# Mutating a nanobody against a DUF3297 family protein

The site on this DUF3297 family protein from Oxalobacteraceae poses a mixed chemical problem. Valine, leucine and methionine offer a hydrophobic patch, but lysines and arginines surround it, and a strand runs through it with polar backbone groups. A binder has to cover the patch while accommodating those charges and hydrogen-bonding groups.

Target sequence: MNDTTHRPLFPDRLSIDPRSPYYNAAIFEHDVGIKLNDKERSDVEEYCISEGWVRVPAGKALDRKGNPLLMKVKGKVEPYYR

Starting nanobody: QVKLEESGGGLVQAGGSLRLSCAASGRTFSSYFMGWFRQTPGKERELVAAIDGDGDDIHYADSVKGRFTISRDNAKSTVYLQMNSLKPEDTAVYYCAAFDSERYEDYWGPGTQVTVSS

Predicted starting complex, target first:
């Protein structure tokens, strides 16, 4: 096998939170970018391609545990390796 | 710009109910996350409830879960907080907030007082 690429295929759903069932350490060994509706977003903490959303902080709001409140933004999701 | 105005606050006995409304004017309402926060003197504002643009993603503070319900009517550019089984601990100024996720900008109303007597 002569494939020299070691970058995993992007899953349908992916989270940067290591406690999430959608976390994938192998992907995060690489520099990951996310586009929503063809526009780069730097604030994405989770995405789902088939459902068409990203999860991002809602301004400066905090959840009940003091973490940023995450809310969905709908659209066409495109993860990529920089 | 978005302007927000809360209404429906007031004095109520413990165990009672109130419904808060927040009217939004300005840009497209359905593109904003909306939230209710509350604040007592000397404390920071705390999240009560939040709702996404189409009403599918809803969050509540543990202290109000099961008692409060957030909803929105995008046709009327209005977000609501139905507050049931009110407790004296719910006494606070309640603020409506709108969040522009693309610009990381927060908009706040002037607040409405809710007072729950024992």
């Amino acid at each position: 096998m002569n494939d020299t690429t070691h970058r995993p295929l992007f899953p349908d759903r992916l989270s940067i939170d290591p406690r999430s069932p959608y976390y994938n350490a192998a992907i995060f060994e690489h520099d990951v970018g996310i586009k929503l509706n063809d526009k780069e977003r730097s604030d994405v903490e989770e995405y789902c391609i088939s459902e068409g959303w990203v999860r991002v902080p809602a301004g400066k709001a905090l959840d009940r545990k003091g973490n940023p409140l995450l809310m969905k933004v709908k659209g066409k999701v495109e993860p990529y390796y920089r | 710009q978005v302007k927000l105005e809360e209404s429906g606050g007031g004095l109520v006995q413990a165990g009672g109910s109130l419904r808060l409304s927040c009217a939004a004017s300005g840009r497209t309402f359905s593109s904003y996350f909306m939230g209710w926060f509350r604040q007592t003197p000397g404390k920071e504002r705390e999240l009560v409830a939040a709702i996404d643009g189409d009403g599918d993603d809803i969050h509540y503070a543990d202290s109000v879960k099961g008692r409060f319900t957030i909803s929105r009517d995008n046709a009327k550019s209005t977000v609501y907080l139905q507050m049931n089984s009110l407790k004296p601990e719910d006494t606070a100024v309640y603020y409506c907030a709108a969040f522009d996720s693309e610009r990381y900008e927060d908009y706040w109303g002037p607040g409405t007082q809710v007072t729950v007597s024992s």

Numbering is sequential along each chain, not an antibody scheme, and residues are the nanobody's unless marked as the target's. Every structure and binding outcome here is predicted, with nothing measured. Each step mutates the parent, the best design so far.

At the start, F33 in CDR1 sits on the patch, CDR2 runs along target L70 to K74, and CDR3 meets target R41 and the A58 to A61 loop.

## D57Y/H59W

With D57→Y/H59→W in CDR2, predicted affinity is much lower. In the parent, D57 and H59 both lie against target M71 and hydrogen-bond to the target backbone, at K72 and L70 respectively. The variant cannot be placed reliably. Larger rings may disrupt this close polar fit, though either mutation could be responsible.

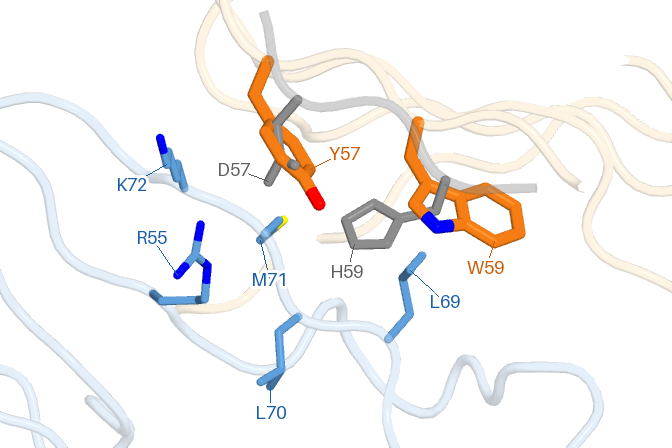
D57→Y/H59→W near target L70, M71 and K72, with old side chains gray, new ones orange and target residues blue. Throughout, dashed lines are the polar contacts of just the one model drawn; the text counts only contacts that most of the models share.

## H59F

H59→F alone also gives much lower predicted affinity, and no dependable binding mode. Phenylalanine keeps a flat ring but lacks histidine's nitrogens, which suggests that the hydrogen bond to the target L70 backbone matters alongside the packing.

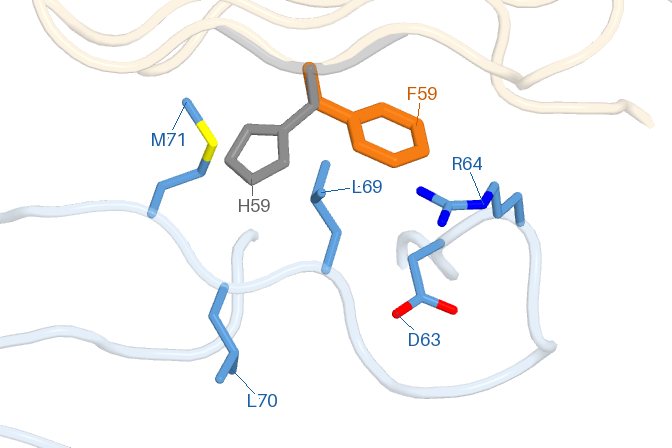
H59→F overlaid on the parent's pose, beside target L69, L70 and M71.

## F33L

Predicted affinity is far lower for F33→L. The parent's ring spans target V56, A58, M71, K72 and V73, while the variant's placement is uncertain. Leucine is hydrophobic too, but probably lacks the breadth to support this pose.

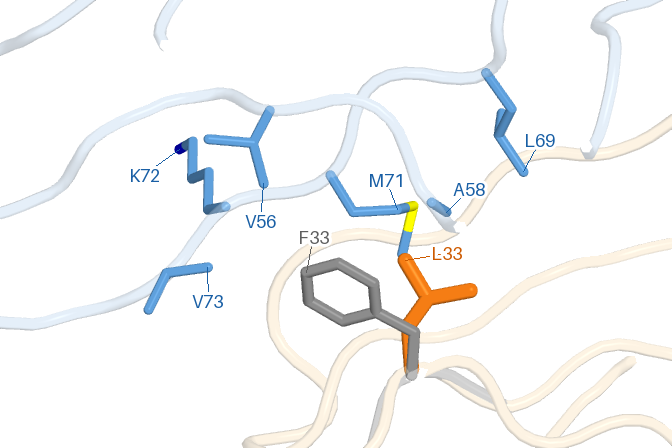
F33→L overlaid on the parent's pose, among target V56, A58, M71 and V73.

## F99E/Y104F

The CDR3 pair F99→E/Y104→F leaves predicted affinity much lower, without a trustworthy complex. F99 rests against target A58 and A61, whereas Y104 has no persistent contact. A carboxylate facing alanines is the likelier problem, although the pair does not isolate it.

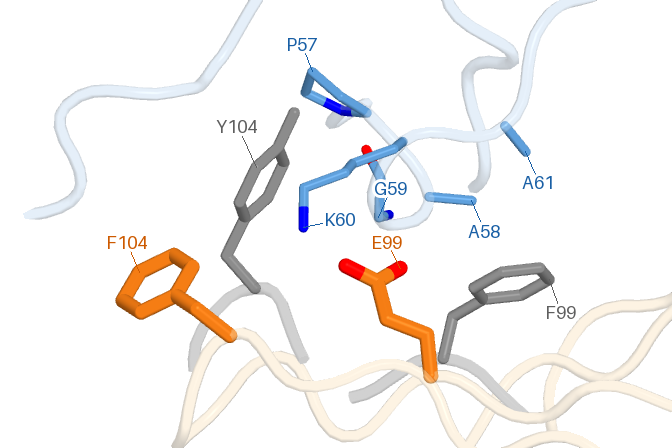
F99→E/Y104→F overlaid on the parent's pose, by target A58, G59, K60 and A61.

## S101R

For S101→R in CDR3, predicted affinity is lower. S101 hydrogen-bonds to target R41 through its own backbone, which arginine could do in principle, yet no clear pose emerges. A long cation may be too bulky here, or unwelcome on so basic a surface.

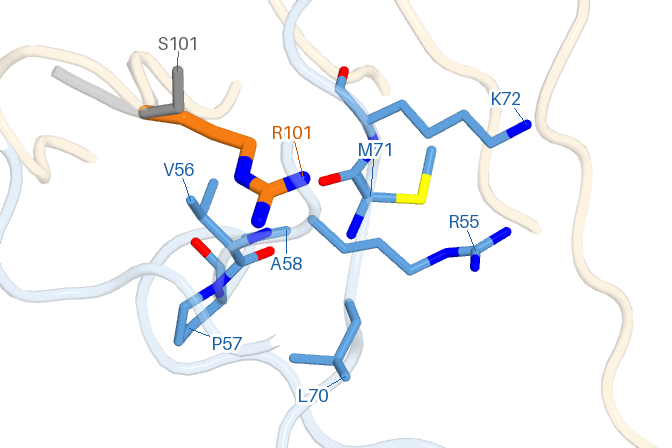
S101→R overlaid on the parent's pose, near target V56, P57, A58 and M71.

## F33S/D57F

F33→S/D57→F leaves predicted affinity about unchanged, and the parent stays. The nanobody docks differently: S33 touches target L69 instead of spanning the patch, and F57 trades target M71 and K72 for R64. This alternative arrangement says little about what the original one tolerates.

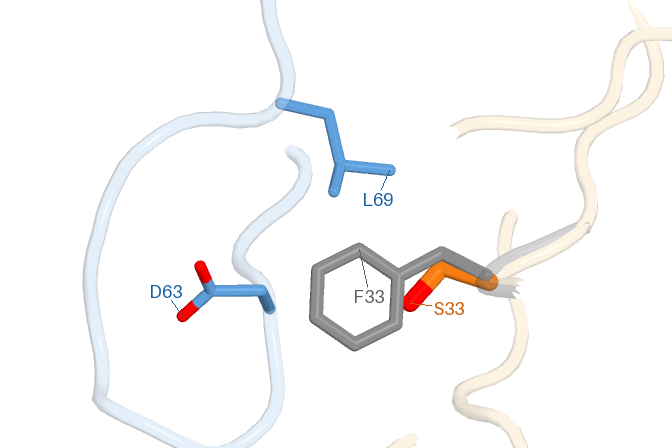
F33→S near target D63 and L69, with the parent overlaid on the variant's pose.

## F33I/D57S

Predicted affinity comes out much lower with F33→I/D57→S, and the docking is unresolved. Branched isoleucine cannot reproduce the ring's flat face, and serine may be too short to reach the target K72 backbone. Either could explain the result.

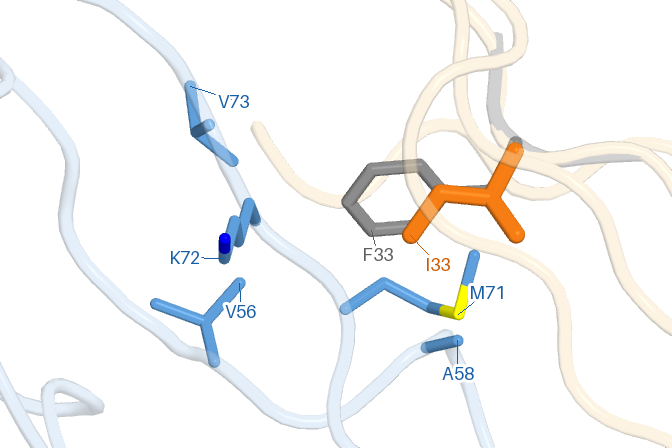
F33→I overlaid on the parent's pose, among target V56, A58, M71 and V73.

## D57S/E102L

D57→S/E102→L likewise has far lower predicted affinity and no reliable placement. D57 normally bonds to the target K72 backbone, while E102 in CDR3 only grazes target K39 and R41. Removing both acids probably weakens attraction to this basic site, but their shares cannot be separated.

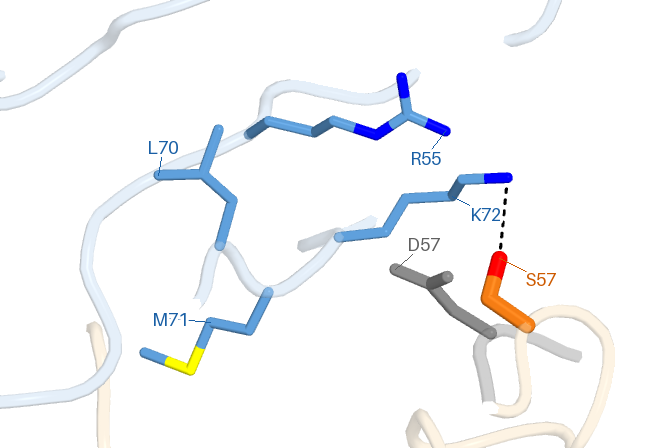
D57→S beside target L70, M71 and K72.

## D52N

With D52→N in CDR2, predicted affinity is higher, and this becomes the parent. Aspartate merely brushes target M71 and K72, but asparagine hydrogen-bonds to the K72 backbone. The amide is nearly the same size and adds a donor, which plausibly suits the strand better. The gain comes despite framework F37 leaving target A61 and D54 losing its salt bridge to target K74.

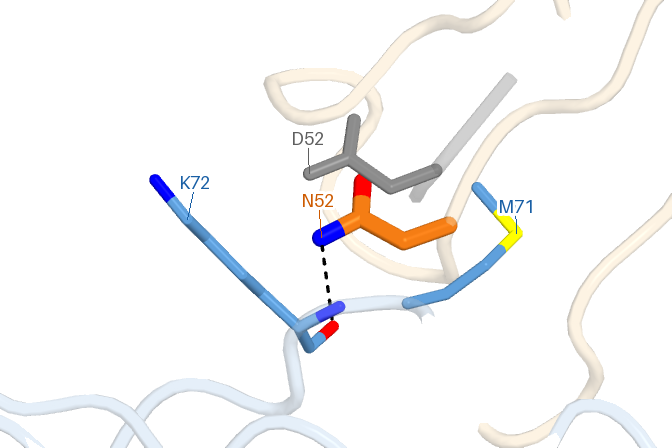
D52→N beside target M71 and K72.

## R103L/Y104L

Predicted affinity is higher again for R103→L/Y104→L in CDR3, and both are carried forward. Y104 lies against target G59 and K60 in this parent, but neither R103 nor either leucine holds a lasting contact. The contacts do not explain the gain, though shedding a positive charge near a basic target might help.

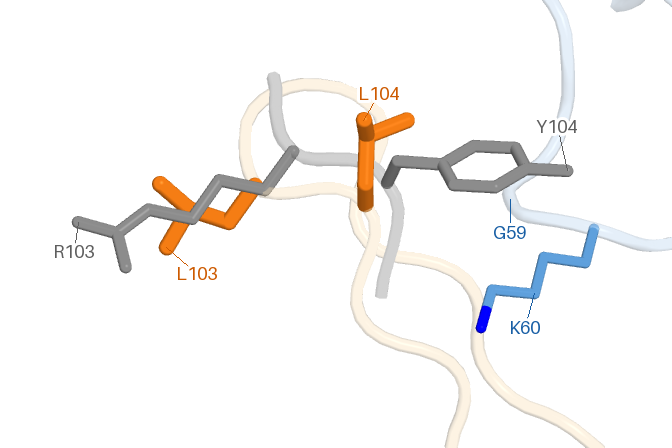
R103→L/Y104→L with target G59 and K60.

## I51G/D106E

I51→G/D106→E makes little difference to predicted affinity and is not kept. In CDR2, glycine gives up a marginal touch on target M71. In CDR3, E106 preserves aspartate's contact with target G59 and its bond to the K60 backbone, with less packing against K60. F37 and D54 regain their partners and F33 reaches target L69, but F33 loses target V56 and V73, and A50 leaves target M71. These exchanges may simply cancel.

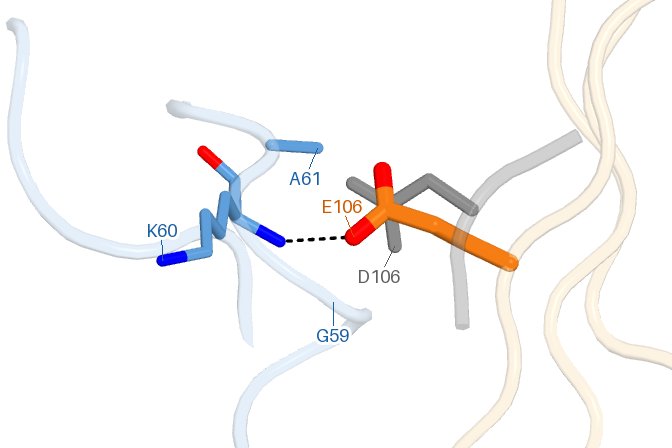
D106→E by target G59, K60 and A61.

## F99Y/S101V

F99→Y/S101→V yields higher predicted affinity and becomes the parent. Y99 keeps a ring against target A58 and G59 but lets go of A61. V101 retains the backbone bond to target R41 and adds contact with target V73, plausibly extending the hydrophobic cover, though neither mutation is tested alone.

Around them, F37 returns to target A61, D54 bridges to target K74 again, and H59 picks up target L69 as L47 releases it. D106 loses its contact with target G59 and its bond to the K60 backbone.

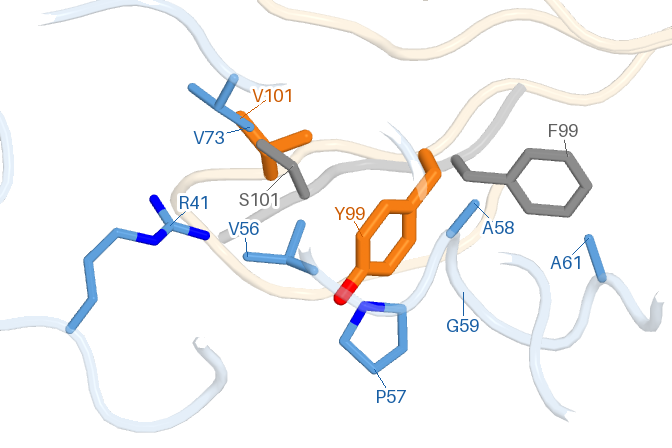
F99→Y/S101→V among target R41, A58, G59 and V73.

## N52D/Y99L

Under N52→D/Y99→L, predicted affinity is lower. Aspartate forfeits the bond to the target K72 backbone, consistent with the earlier preference for asparagine. L99 still meets target A58 and G59, but the pose shifts: F33 slips off target V56 and A58, and framework D62 loses a salt bridge to target R64. Contacts gained by L47, V101 and D106 apparently do not compensate.

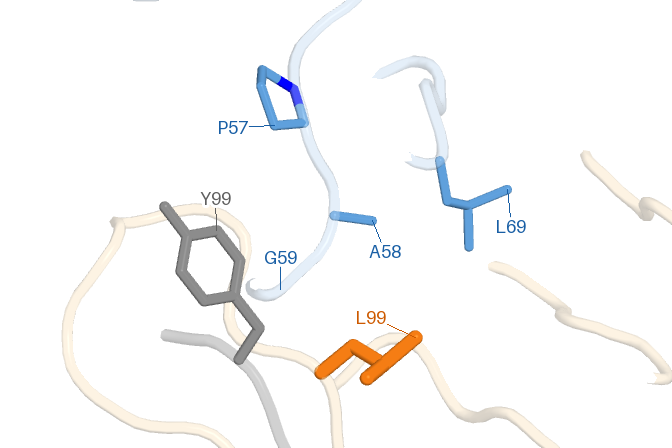
Y99→L near target P57, A58, G59 and L69.

## D57W

D57→W has much lower predicted affinity, with no credible docking. The indole replaces a small acid that fits against target M71 and bonds to the K72 backbone. As the only mutation, it argues that this pose needs aspartate's compactness, its polar chemistry, or both.

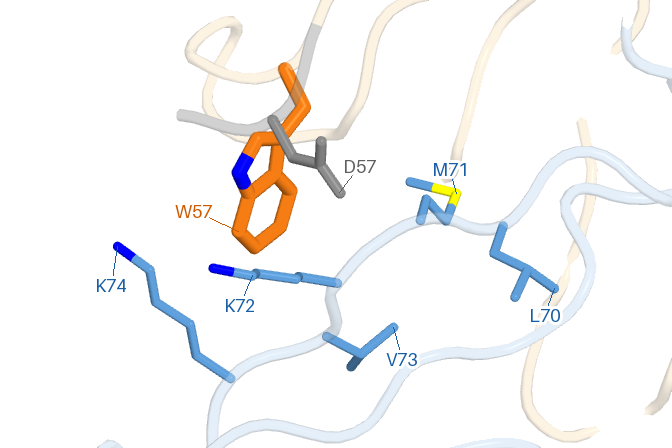
D57→W beside target M71, K72, V73 and K74.

## Y99L/E105Y

Predicted affinity is lower with Y99→L/E105→Y in CDR3. Leucine keeps target A58 but loses G59, and position 105 stays clear of the target either way. D106 recovers its backbone bond, while F33, F37 and D54 lose target K72, A61 and K74 respectively. Both L99 variants trail the parent, hinting that a ring suits this position, although each carries another mutation.

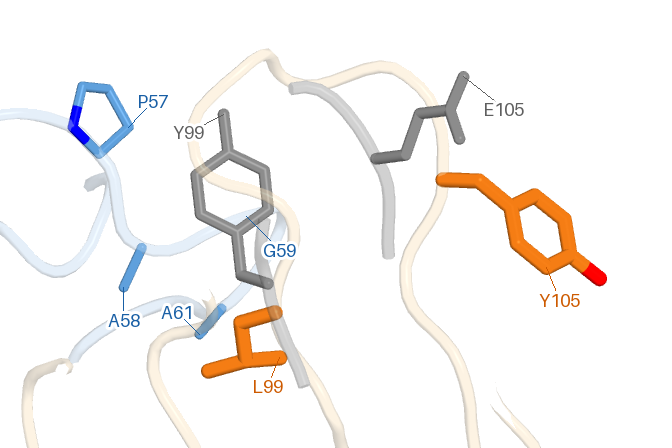
Y99→L/E105→Y with target A58, G59 and A61.

## D57H/Y99N

For D57→H/Y99→N, predicted affinity is far lower and the complex is poorly defined. The pair removes both the carboxylate at the target K72 backbone and the ring over target A58 and G59. Both replacements can hydrogen-bond, so polarity alone seems insufficient for at least one of these positions.

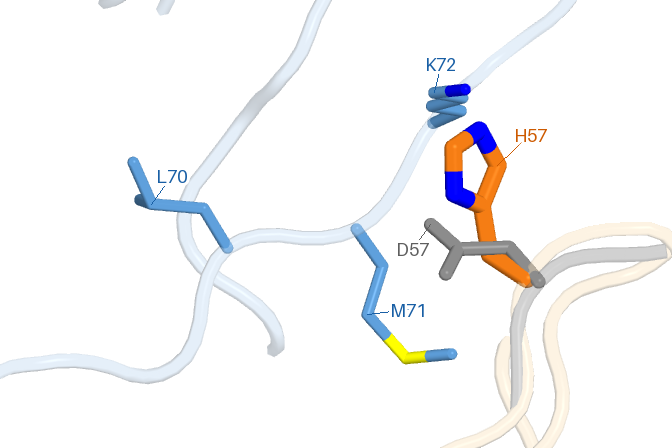
D57→H overlaid on the parent's pose, beside target L70, M71 and K72.

## N52Y/D54S

N52→Y/D54→S in CDR2 gives much lower predicted affinity, and no pose can be trusted. Tyrosine replaces the small amide bonded to the target K72 backbone, and serine cannot form the salt bridge to target K74. Since earlier parents manage without that bridge, crowding at 52 is the stronger suspect, though unproven.

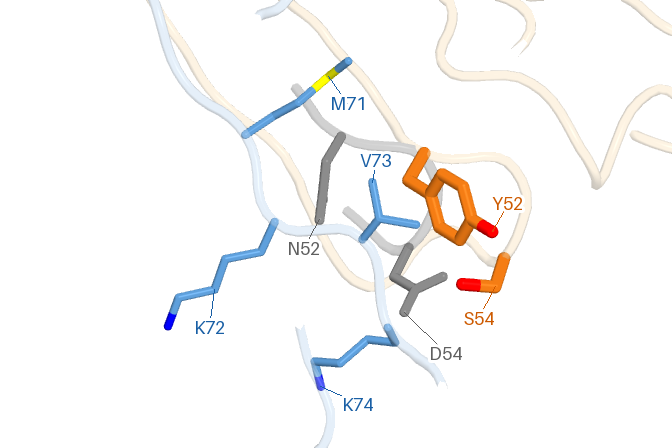
N52→Y/D54→S by target M71, K72, V73 and K74.

## The final design

The best design carries D52→N/F99→Y/S101→V/R103→L/Y104→L. Its predicted affinity is much higher than the starting nanobody's, and its interface is modelled with confidence.

Final sequence: QVKLEESGGGLVQAGGSLRLSCAASGRTFSSYFMGWFRQTPGKERELVAAINGDGDDIHYADSVKGRFTISRDNAKSTVYLQMNSLKPEDTAVYYCAAYDVELLEDYWGPGTQVTVSS

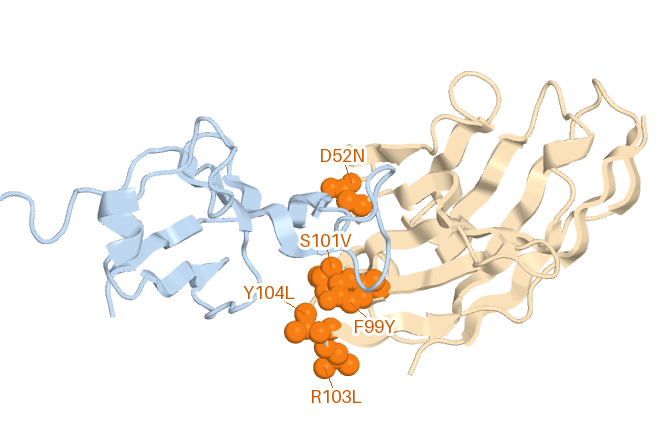
The final complex, with the target pale blue, the nanobody pale orange and side chains that differ from the start as orange spheres.

## What this target wants

The predictions favor a hydrophobic center with closely fitted polar groups around it. F33 supplies the broad ring over target V56, A58, M71 and V73. Beside it, an aromatic residue at 99 covers target A58 and G59, and a compact valine at 101 reaches target V73.

Along the target strand, the models prefer an amide at 52 and aspartate at 57 for the K72 backbone, and histidine at 59 for the L70 backbone. Acids meet the basic rim in the final model: D54 and D56 at target K74, D62 at target R64, and E102 at target K39 and R41. Their individual worth is untested, and an acid is not always preferred, as position 52 shows.

To hold this pose, the predictions argue against bulky rings at 57, phenylalanine at 59, aliphatic replacements at 33 and arginine at 101. With less certainty, they also disfavor enlarging 52 or giving up the ring at 99.